The antibody Fv covers a mostly helical face of an NB-ARC domain-containing protein from Solanum, a nucleotide-binding module best known from plant immune receptors. That face is crowded with charge, acids and bases side by side, with a few greasy and aromatic side chains between them.

Every structure and every outcome described here is computed; none of it has been measured.

Target: MGGLGKTTLARKLYISPNIASSFPTHAWICVSQEYNKMDLLKTIIKSIQGCTKETLDLLERMAERDLEIYHHDLLKERKYLVVVDDVWHREAWESLKRAFPDSKNGSRVIITT

Starting binder, heavy chain (HC) and light chain (LC): VH: EVQLVESGGGLVQPGGSLRLSCAASGFNIDDRRMHWVRQAPGKGLEWVGWIFAGEGDTDYADSVKGRFTISADTSKNTAYLQMNSLRAEDTAVYYCARRFYGKAYWGQGTLVTVSS VL: DIQMTQSPSSLSASVGDRVTITCRASQDIEYFVAWYQQKPGKAPKLLIYSADLLVSGVPSRFSGSGSGTDFTLTISSLQPEDFATYYCQQDYDSEWTFGQGTKVEIK

A model of the two together, with the target as the first chain:
Amino acid sequence: MGGLGKTTLARKLYISPNIASSFPTHAWICVSQEYNKMDLLKTIIKSIQGCTKETLDLLERMAERDLEIYHHDLLKERKYLVVVDDVWHREAWESLKRAFPDSKNGSRVIITT
Amino acid sequence: EVQLVESGGGLVQPGGSLRLSCAASGFNIDDRRMHWVRQAPGKGLEWVGWIFAGEGDTDYADSVKGRFTISADTSKNTAYLQMNSLRAEDTAVYYCARRFYGKAYWGQGTLVTVSS
Amino acid sequence: DIQMTQSPSSLSASVGDRVTITCRASQDIEYFVAWYQQKPGKAPKLLIYSADLLVSGVPSRFSGSGSGTDFTLTISSLQPEDFATYYCQQDYDSEWTFGQGTKVEIK
């Protein structure tokens, strides 16, 4: 059983029917002290496209900039909600934000601390 | 093989209407945005708008807002550009196109001539 | 709207010449620029994406550079098949904006 603090409440809001209907593309990302940008971006891509062998093989070959571009392009075409949880350091968000397009369609990135 | 094929171009009077089609094969049009881009004779490329059929969203260039409507029929894997209140400056070759990552696909274009 | 200002509008060069085309964005667009080649009567063809990434199958004489607001397409040794009009395109947001085009003519 997970904790019932801020993360648990935010998670319950994230999976609510209203959020799911408003944001067909949605993902929850936890940024821990062991931050790994490439793993977080791959997690979002897998959440959107699934875990086919082709997707996994492609992602494992990508350098960081290629992964940023792929992630940016994938989200640019979608109305998305991505929650970036436990942002302990501003550097983590600064390194991630280039991969998140401004789609001008109500897409949201929510950052928690 | 991904292919995009435009059709429906022709000669039309100012103030008239015309509907263009973009038939897609090799992918589902509800998976990615489809863009319309036009090119007046001897001129550069001008973005017209896009549709994302998967989410039901559209957007338009200011020069065509209120006059042009982009729609899709996912059962036919086809996007449409409905052009109303046509003007002489709408004369162009109209392309449908898509981009993702390092890939781009364009149709061959269809000519629309707006003339008396 | 992001505006893309491309120069020159046209140029003449000889086979073997180095050709440089520039494009300036009206705001910082990081590296989200594409370059297209268009031959008469044909649709545009993607050459470069994300400022400097070469599309598979495009000859290595084509290269891109730049970030922020200033971008460059270079053809290191012009070939006869490179007669075309070249366009930059911002790929930063969901609206596409093209430069005005640069027509490359062989002397």

Binder residues carry an HC or LC tag; untagged residues are the target's. Numbering runs sequentially along each chain, not by an antibody scheme.

At the start, HC R32, R33 and F52 gather around E77, with HC E55 beside P24, R78 and K79. HC F100 and Y101 lie along the helix from M62 to L74. On the other side, LC Y31 and D52 meet R65, LC F32 covers H72, LC D91 pairs with K76 and LC D93 with K104.

### Round 1: LC E30D/F32W

LC E30D/F32W in the binder is predicted to strengthen binding to the target, and it becomes the current lead. Both positions are in CDR-L1. E30 only packs against R98, whereas D30 also forms a salt bridge with it. F32 covers H72; W32 covers H72 and I69, and LC Y49 now reaches I69 too. The larger aromatic surface probably helps, though the two changes are not separated.

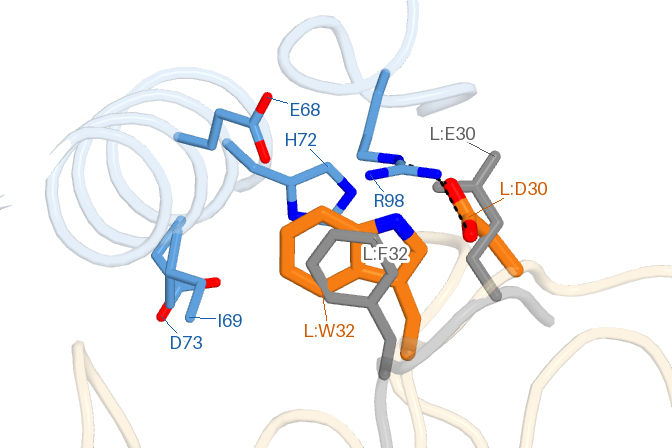
LC E30D and F32W, with the old side chains in gray, the new ones in orange and the target's E68, I69, H72, D73 and R98 in blue. Only one of the repeated predictions is pictured each time, with dashes for its possible hydrogen bonds; the text counts only contacts that most of the models share.

### Round 2: HC F100A/LC L53I/LC D93E

It is HC F100A/LC L53I/LC D93E that is being evaluated, and the resulting binder is predicted to be looser than the current lead, which stays. In CDR-H3, F100 lies against Y70, D73 and L74; A100 merely grazes D73. In CDR-L2, I53 keeps the packing on R65, and in CDR-L3, E93 gains a salt bridge with K104. HC R32 and R33 also pick up salt bridges, with D73 and E77. The likeliest cost is the lost aromatic bulk at HC 100.

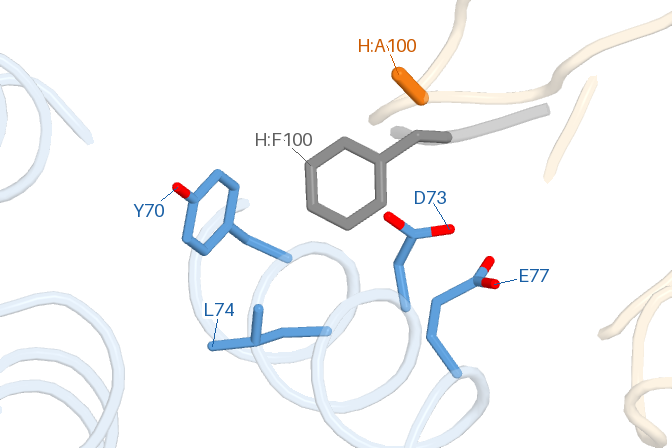
HC F100A beside the target's Y70, D73, L74 and E77.

### Round 3: HC R32M/LC L53V

For the HC R32M/LC L53V variant, predicted affinity stays about level with the current lead, which is kept. In CDR-H1, R32 packs on E77 but sits near the like-charged R78; M32 keeps the packing and drops the repulsion. In CDR-L2, V53 gives up L53's packing on R65 for a marginal touch on I69. Small gains and losses may simply cancel.

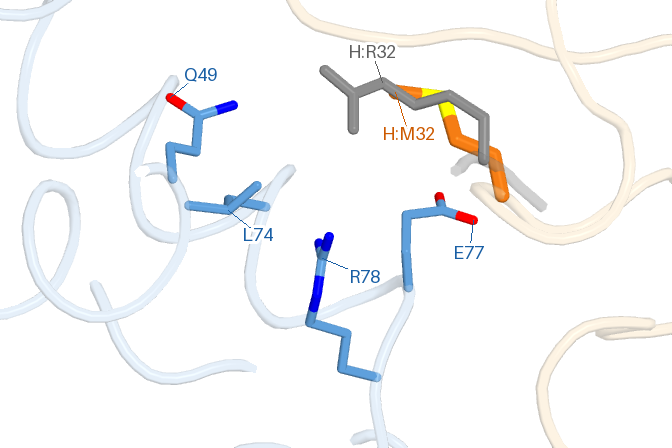
HC R32M beside the target's Q49, L74, E77 and R78.

### Round 4: HC R33M/HC G102Y/LC V55Q

The HC R33M/HC G102Y/LC V55Q variant is predicted to bind the target better, and it becomes the current lead. In CDR-H1, R33 hydrogen-bonds to the backbone of K76 and packs on E77. M33 keeps the packing and adds a hydrogen bond from its own backbone to E77. HC 102 (CDR-H3) and LC 55 (CDR-L2) make no lasting contact before or after. Nearby, HC R98 gains a salt bridge with E77, HC F100 reaches E77 and HC Y101 hydrogen-bonds to D66, while HC E55 loses P24 and the backbone of K79. An uncharged side chain at HC 33 may suit a spot flanked by K76 and R78, but the three changes arrive together.

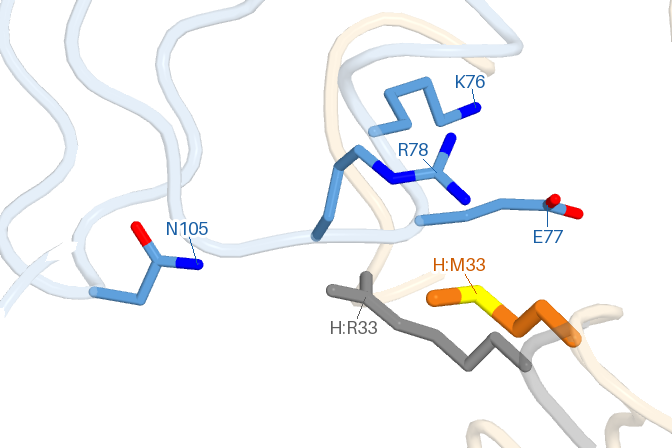
HC R33M beside the target's K76, E77, R78 and N105.

### Round 5: LC Y31F/W32A/S94D

LC Y31F/W32A/S94D in the binder is predicted to weaken binding to the target, and the current lead stands. In CDR-L1, Y31 packs on R65 and R98 and hydrogen-bonds to E68; F31 keeps only R65. W32 covers I69 and H72 and hydrogen-bonds to the backbone of R98, all of which A32 loses. In CDR-L3, D94 trades S94's hydrogen bond to the backbone of K76 for a salt bridge with K76. The lost polar and aromatic contacts in CDR-L1 probably outweigh that new pairing.

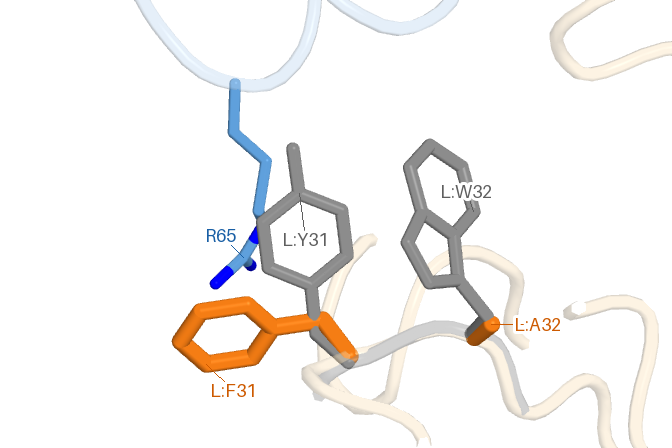
LC Y31F and W32A near the target's R65, with the old binder laid onto the new pose.

### Round 6: HC F52Y/LC L53A

It is HC F52Y/LC L53A that is being evaluated, and the resulting binder is predicted to be about as tight as the current lead, which is kept. In CDR-H2, Y52 packs on E77 just as F52 does. In CDR-L2, A53 loses the packing on R65, while the backbone of LC D93 gains a hydrogen bond to K76. The ring at HC 52 seems to matter more than its hydroxyl.

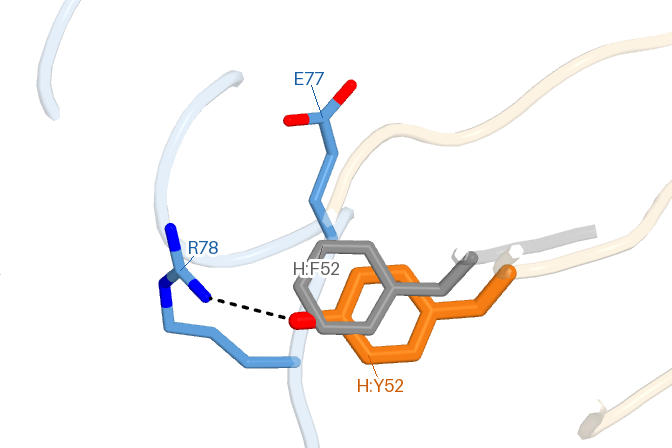
HC F52Y beside the target's E77 and R78.

### Round 7: LC Y31D/W32V

For the LC Y31D/W32V variant, predicted affinity falls relative to the current lead, which stays. D31 forms salt bridges with R65 and R98 but loses Y31's packing and its hydrogen bond to E68. V32 only brushes R98, leaving I69 and H72 behind. LC D30 also loses its salt bridge with R98, and the backbone of LC Y92 lets go of H72. New charge pairing does not appear to replace two aromatic side chains.

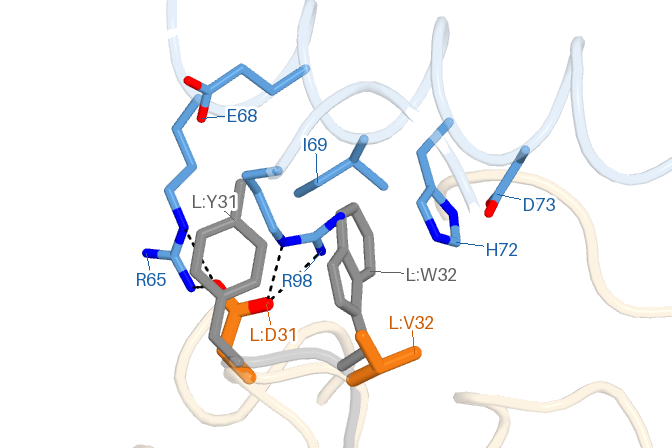
LC Y31D and W32V beside the target's R65, E68, I69, H72, D73 and R98.

### Round 8: HC Y101W/LC D93S

The HC Y101W/LC D93S variant is predicted to bind the target about as well, so the current lead remains. In CDR-H3, W101 keeps every contact of Y101, on M62, D66, I69, Y70 and D73, and adds L58. In CDR-L3, S93 loses D93's salt bridge with K104 but gains a backbone hydrogen bond to K76. Extra aromatic surface may offset the lost charge pair.

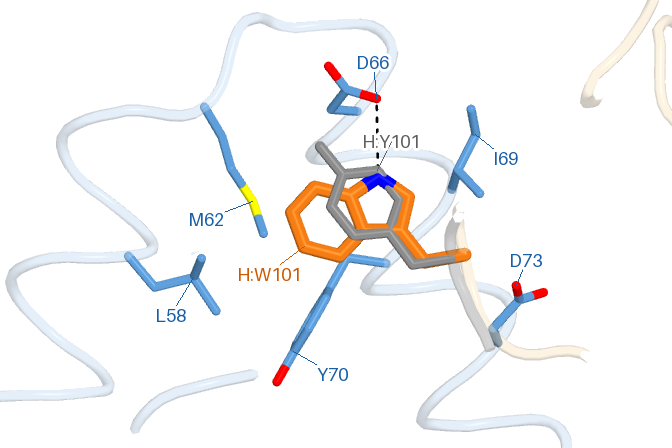
HC Y101W beside the target's L58, M62, D66, I69, Y70 and D73.

### Round 9: HC M33R/HC Y102G/LC W32F

HC M33R/HC Y102G/LC W32F in the binder is predicted to weaken binding to the target, and the current lead stands. R33 keeps M33's contacts with E77 and adds a hydrogen bond to the backbone of K76, yet HC R98 loses its salt bridge with E77 and HC F100 its packing there. HC 102 touches nothing in either form. F32 holds on to H72 but gives up I69 and the backbone of R98. Packing more positive charge around E77 may disturb HC R98, though LC W32F could equally carry the loss.

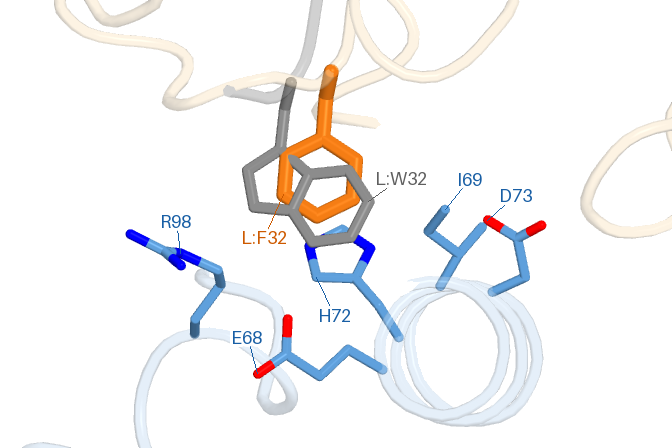
LC W32F beside the target's E68, I69, H72, D73 and R98.

### Round 10: HC Y101W/LC Y49F

It is HC Y101W/LC Y49F that is being evaluated, and the resulting binder is predicted to be about as tight as the current lead, which is kept. W101 again retains all of Y101's contacts and adds L58. LC 49, a framework position, packs on I69 as Y or as F. Both changes preserve aromatic character, which fits the level result.

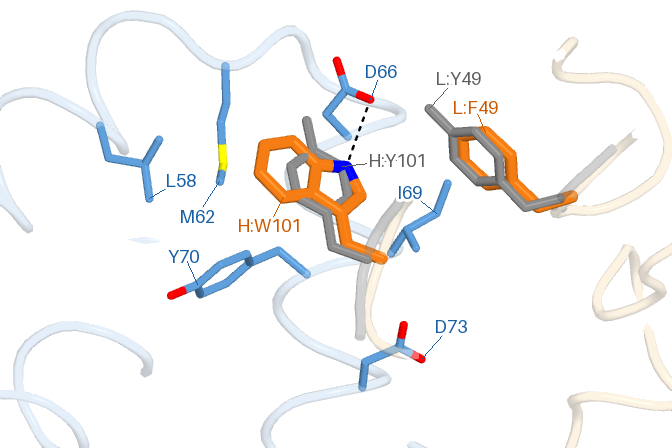
HC Y101W and LC Y49F beside the target's L58, M62, D66, I69, Y70 and D73.

### Round 11: LC Y49R/D52N/S94W

For the LC Y49R/D52N/S94W variant, predicted affinity falls relative to the current lead, which stays. R49 only skims D66 and I69, where Y49 packs on I69. In CDR-L2, D52's salt bridge with R65 becomes a plain hydrogen bond from N52. In CDR-L3, W94 keeps S94's hydrogen bond to the backbone of K76 and spreads over K76 and P101 through N105. Losing the charge at LC 52 may cost more than that broad new packing returns.

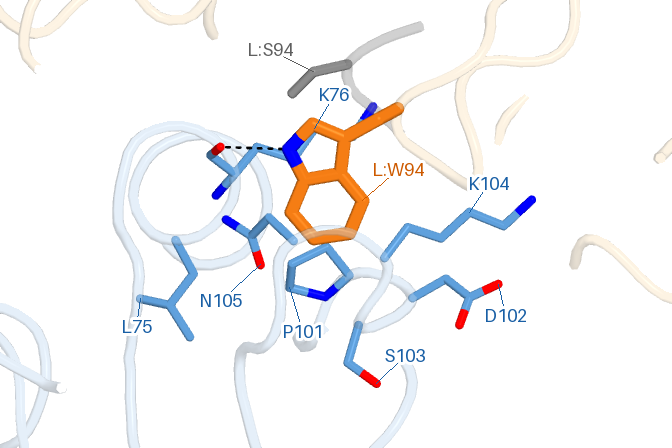
LC S94W beside the target's L75, K76, P101, D102, S103, K104 and N105.

### Round 12: LC D30Y/W32V

The LC D30Y/W32V variant is predicted to bind the target far worse, and the current lead stands. Y30 still packs on R98 but has no charge to pair with it. V32 makes no lasting contact, so I69, H72 and the backbone of R98 are all given up at that position. LC L53 also leaves R65. Losing the acid and the large aromatic together probably explains much of the drop.

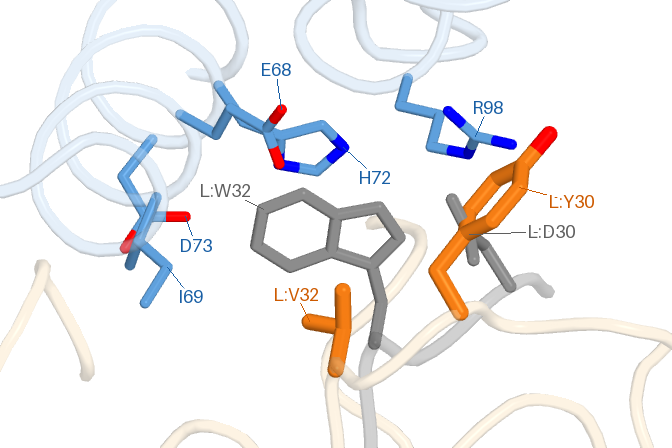
LC D30Y and W32V beside the target's E68, I69, H72, D73 and R98.

### Round 13: HC D57T/LC W32Y

HC D57T/LC W32Y in the binder is predicted to strengthen binding to the target, and it becomes the current lead. HC 57, in CDR-H2, has no lasting contact as D or T. Y32 reproduces W32's contacts: packing on I69 and H72, and a hydrogen bond to the backbone of R98. HC E55 regains P24, R78 and the backbone of K79, while LC D30 and L53 lose their packing on R98 and R65. The contacts do not settle which change is responsible.

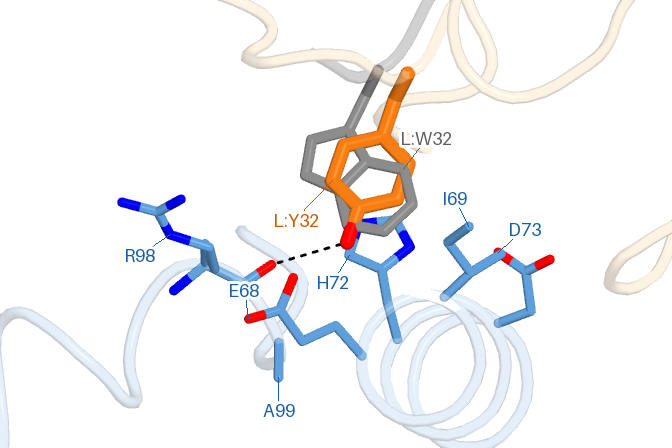
LC W32Y beside the target's E68, I69, H72, D73, R98 and A99.

### Round 14: HC E55W/LC S50K/LC L53Y

It is HC E55W/LC S50K/LC L53Y that is being evaluated, and the resulting binder is predicted to be far looser than the current lead, which stays. In CDR-H2, W55 keeps P24 but loses R78 and the backbone of K79. In CDR-L2, K50 gains a salt bridge with D73 but sits near the like-charged K76, and Y53 newly packs on R65, D66 and I69 and hydrogen-bonds to D66. Removing the acid beside R78 and K79 is a likely cost, though not an isolated one.

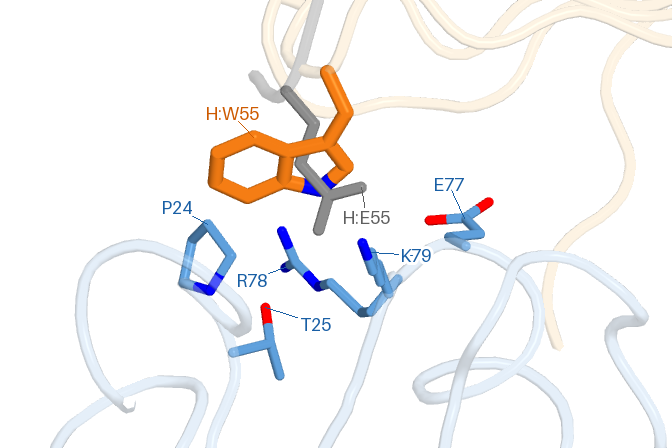
HC E55W beside the target's P24, T25, E77, R78 and K79.

### Round 15: HC D31F/HC Y101H/LC S94R

For the HC D31F/HC Y101H/LC S94R variant, predicted affinity falls relative to the current lead, which stays. In CDR-H1, HC 31 grazes E77 and R78 in both forms. H101 still hydrogen-bonds to D66 and D73 but no longer packs on M62 or Y70. R94 hydrogen-bonds to the backbone of L75, K76 and R78, while HC E55 loses its packing on P24 and R78. The smaller ring at HC 101 may cover too little of the helix.

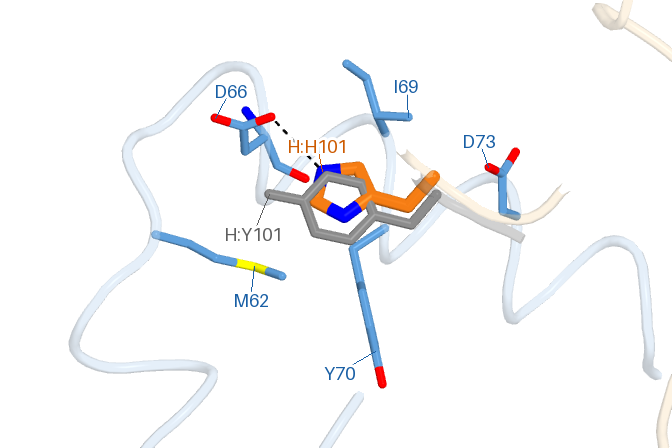
HC Y101H beside the target's M62, D66, I69, Y70 and D73.

### Round 16: HC D31H/HC R32T/LC D30N

The HC D31H/HC R32T/LC D30N variant is predicted to bind the target worse, and the current lead stands. H31 and T32 each just touch E77, and H31 loses D31's slight contact with R78. N30 packs on R98, which D30 only grazes in this lead. HC E55 loses P24, R78 and the backbone of K79. Two acids near basic target residues are gone, which may weaken the charge match.

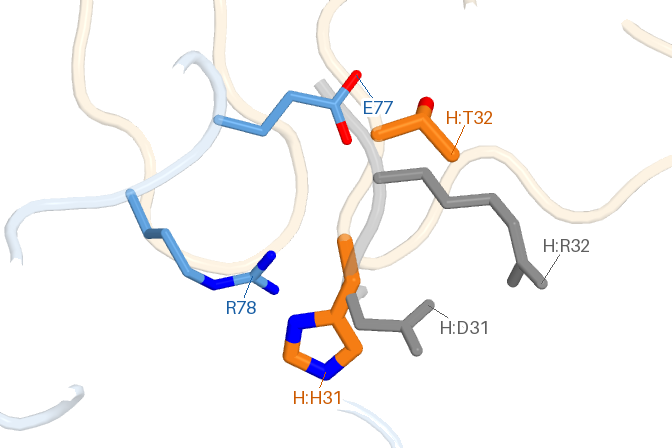
HC D31H and R32T beside the target's E77 and R78.

### The design that stands

The overall best is the lead from round 13, predicted to bind far better than the starting binder. It carries HC R33M, D57T and G102Y, and LC E30D, F32Y and V55Q.

Final binder: VH: EVQLVESGGGLVQPGGSLRLSCAASGFNIDDRMMHWVRQAPGKGLEWVGWIFAGEGTTDYADSVKGRFTISADTSKNTAYLQMNSLRAEDTAVYYCARRFYYKAYWGQGTLVTVSS VL: DIQMTQSPSSLSASVGDRVTITCRASQDIDYYVAWYQQKPGKAPKLLIYSADLLQSGVPSRFSGSGSGTDFTLTISSLQPEDFATYYCQQDYDSEWTFGQGTKVEIK

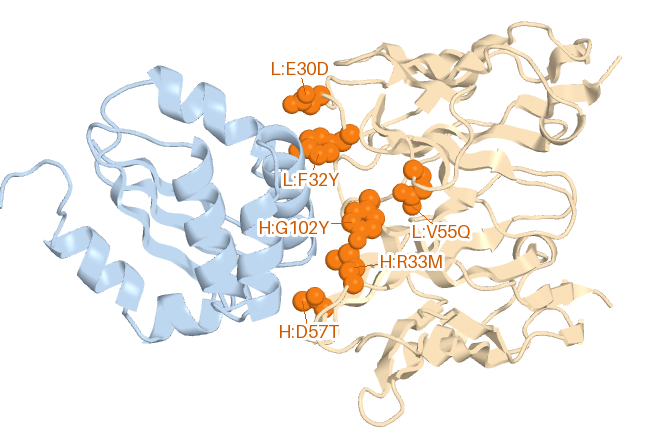
The whole final complex, target in pale blue and binder in pale orange, with the side chains that differ from the start as orange spheres.

### What this target wants from a binder

The predictions favor large aromatics along the helix. LC 32 is the clearest case: W and Y appear in leads, while A, V and F all appear in weaker variants, always with other changes. A side chain that covers I69 and H72 and also hydrogen-bonds to the backbone of R98 looks best. HC 101 accepts Y or W, but H comes with a loss. HC F100 and LC Y31 look worth keeping, on evidence from combined changes.

Around the basic residues, the predictions favor acids: HC E55 by R78 and K79, LC D52 by R65, and LC D30 near R98. LC D91, never varied, pairs with K76. At HC 33, M is favored over R beside E77, though never tested alone. LC S94 is best left small and polar, since D, W and R all come with losses.

Some positions are forgiving. HC 52 takes F or Y, LC 49 takes Y or F, HC 32 takes R or M, and LC 53 tolerates trimming to V or A. LC D93 can become S without a predicted penalty.

The main things to avoid are shrinking the aromatics, removing acids that face R65, R78 or R98, and counting on new contacts alone: several weaker variants gain salt bridges or broad packing and are still predicted to lose affinity.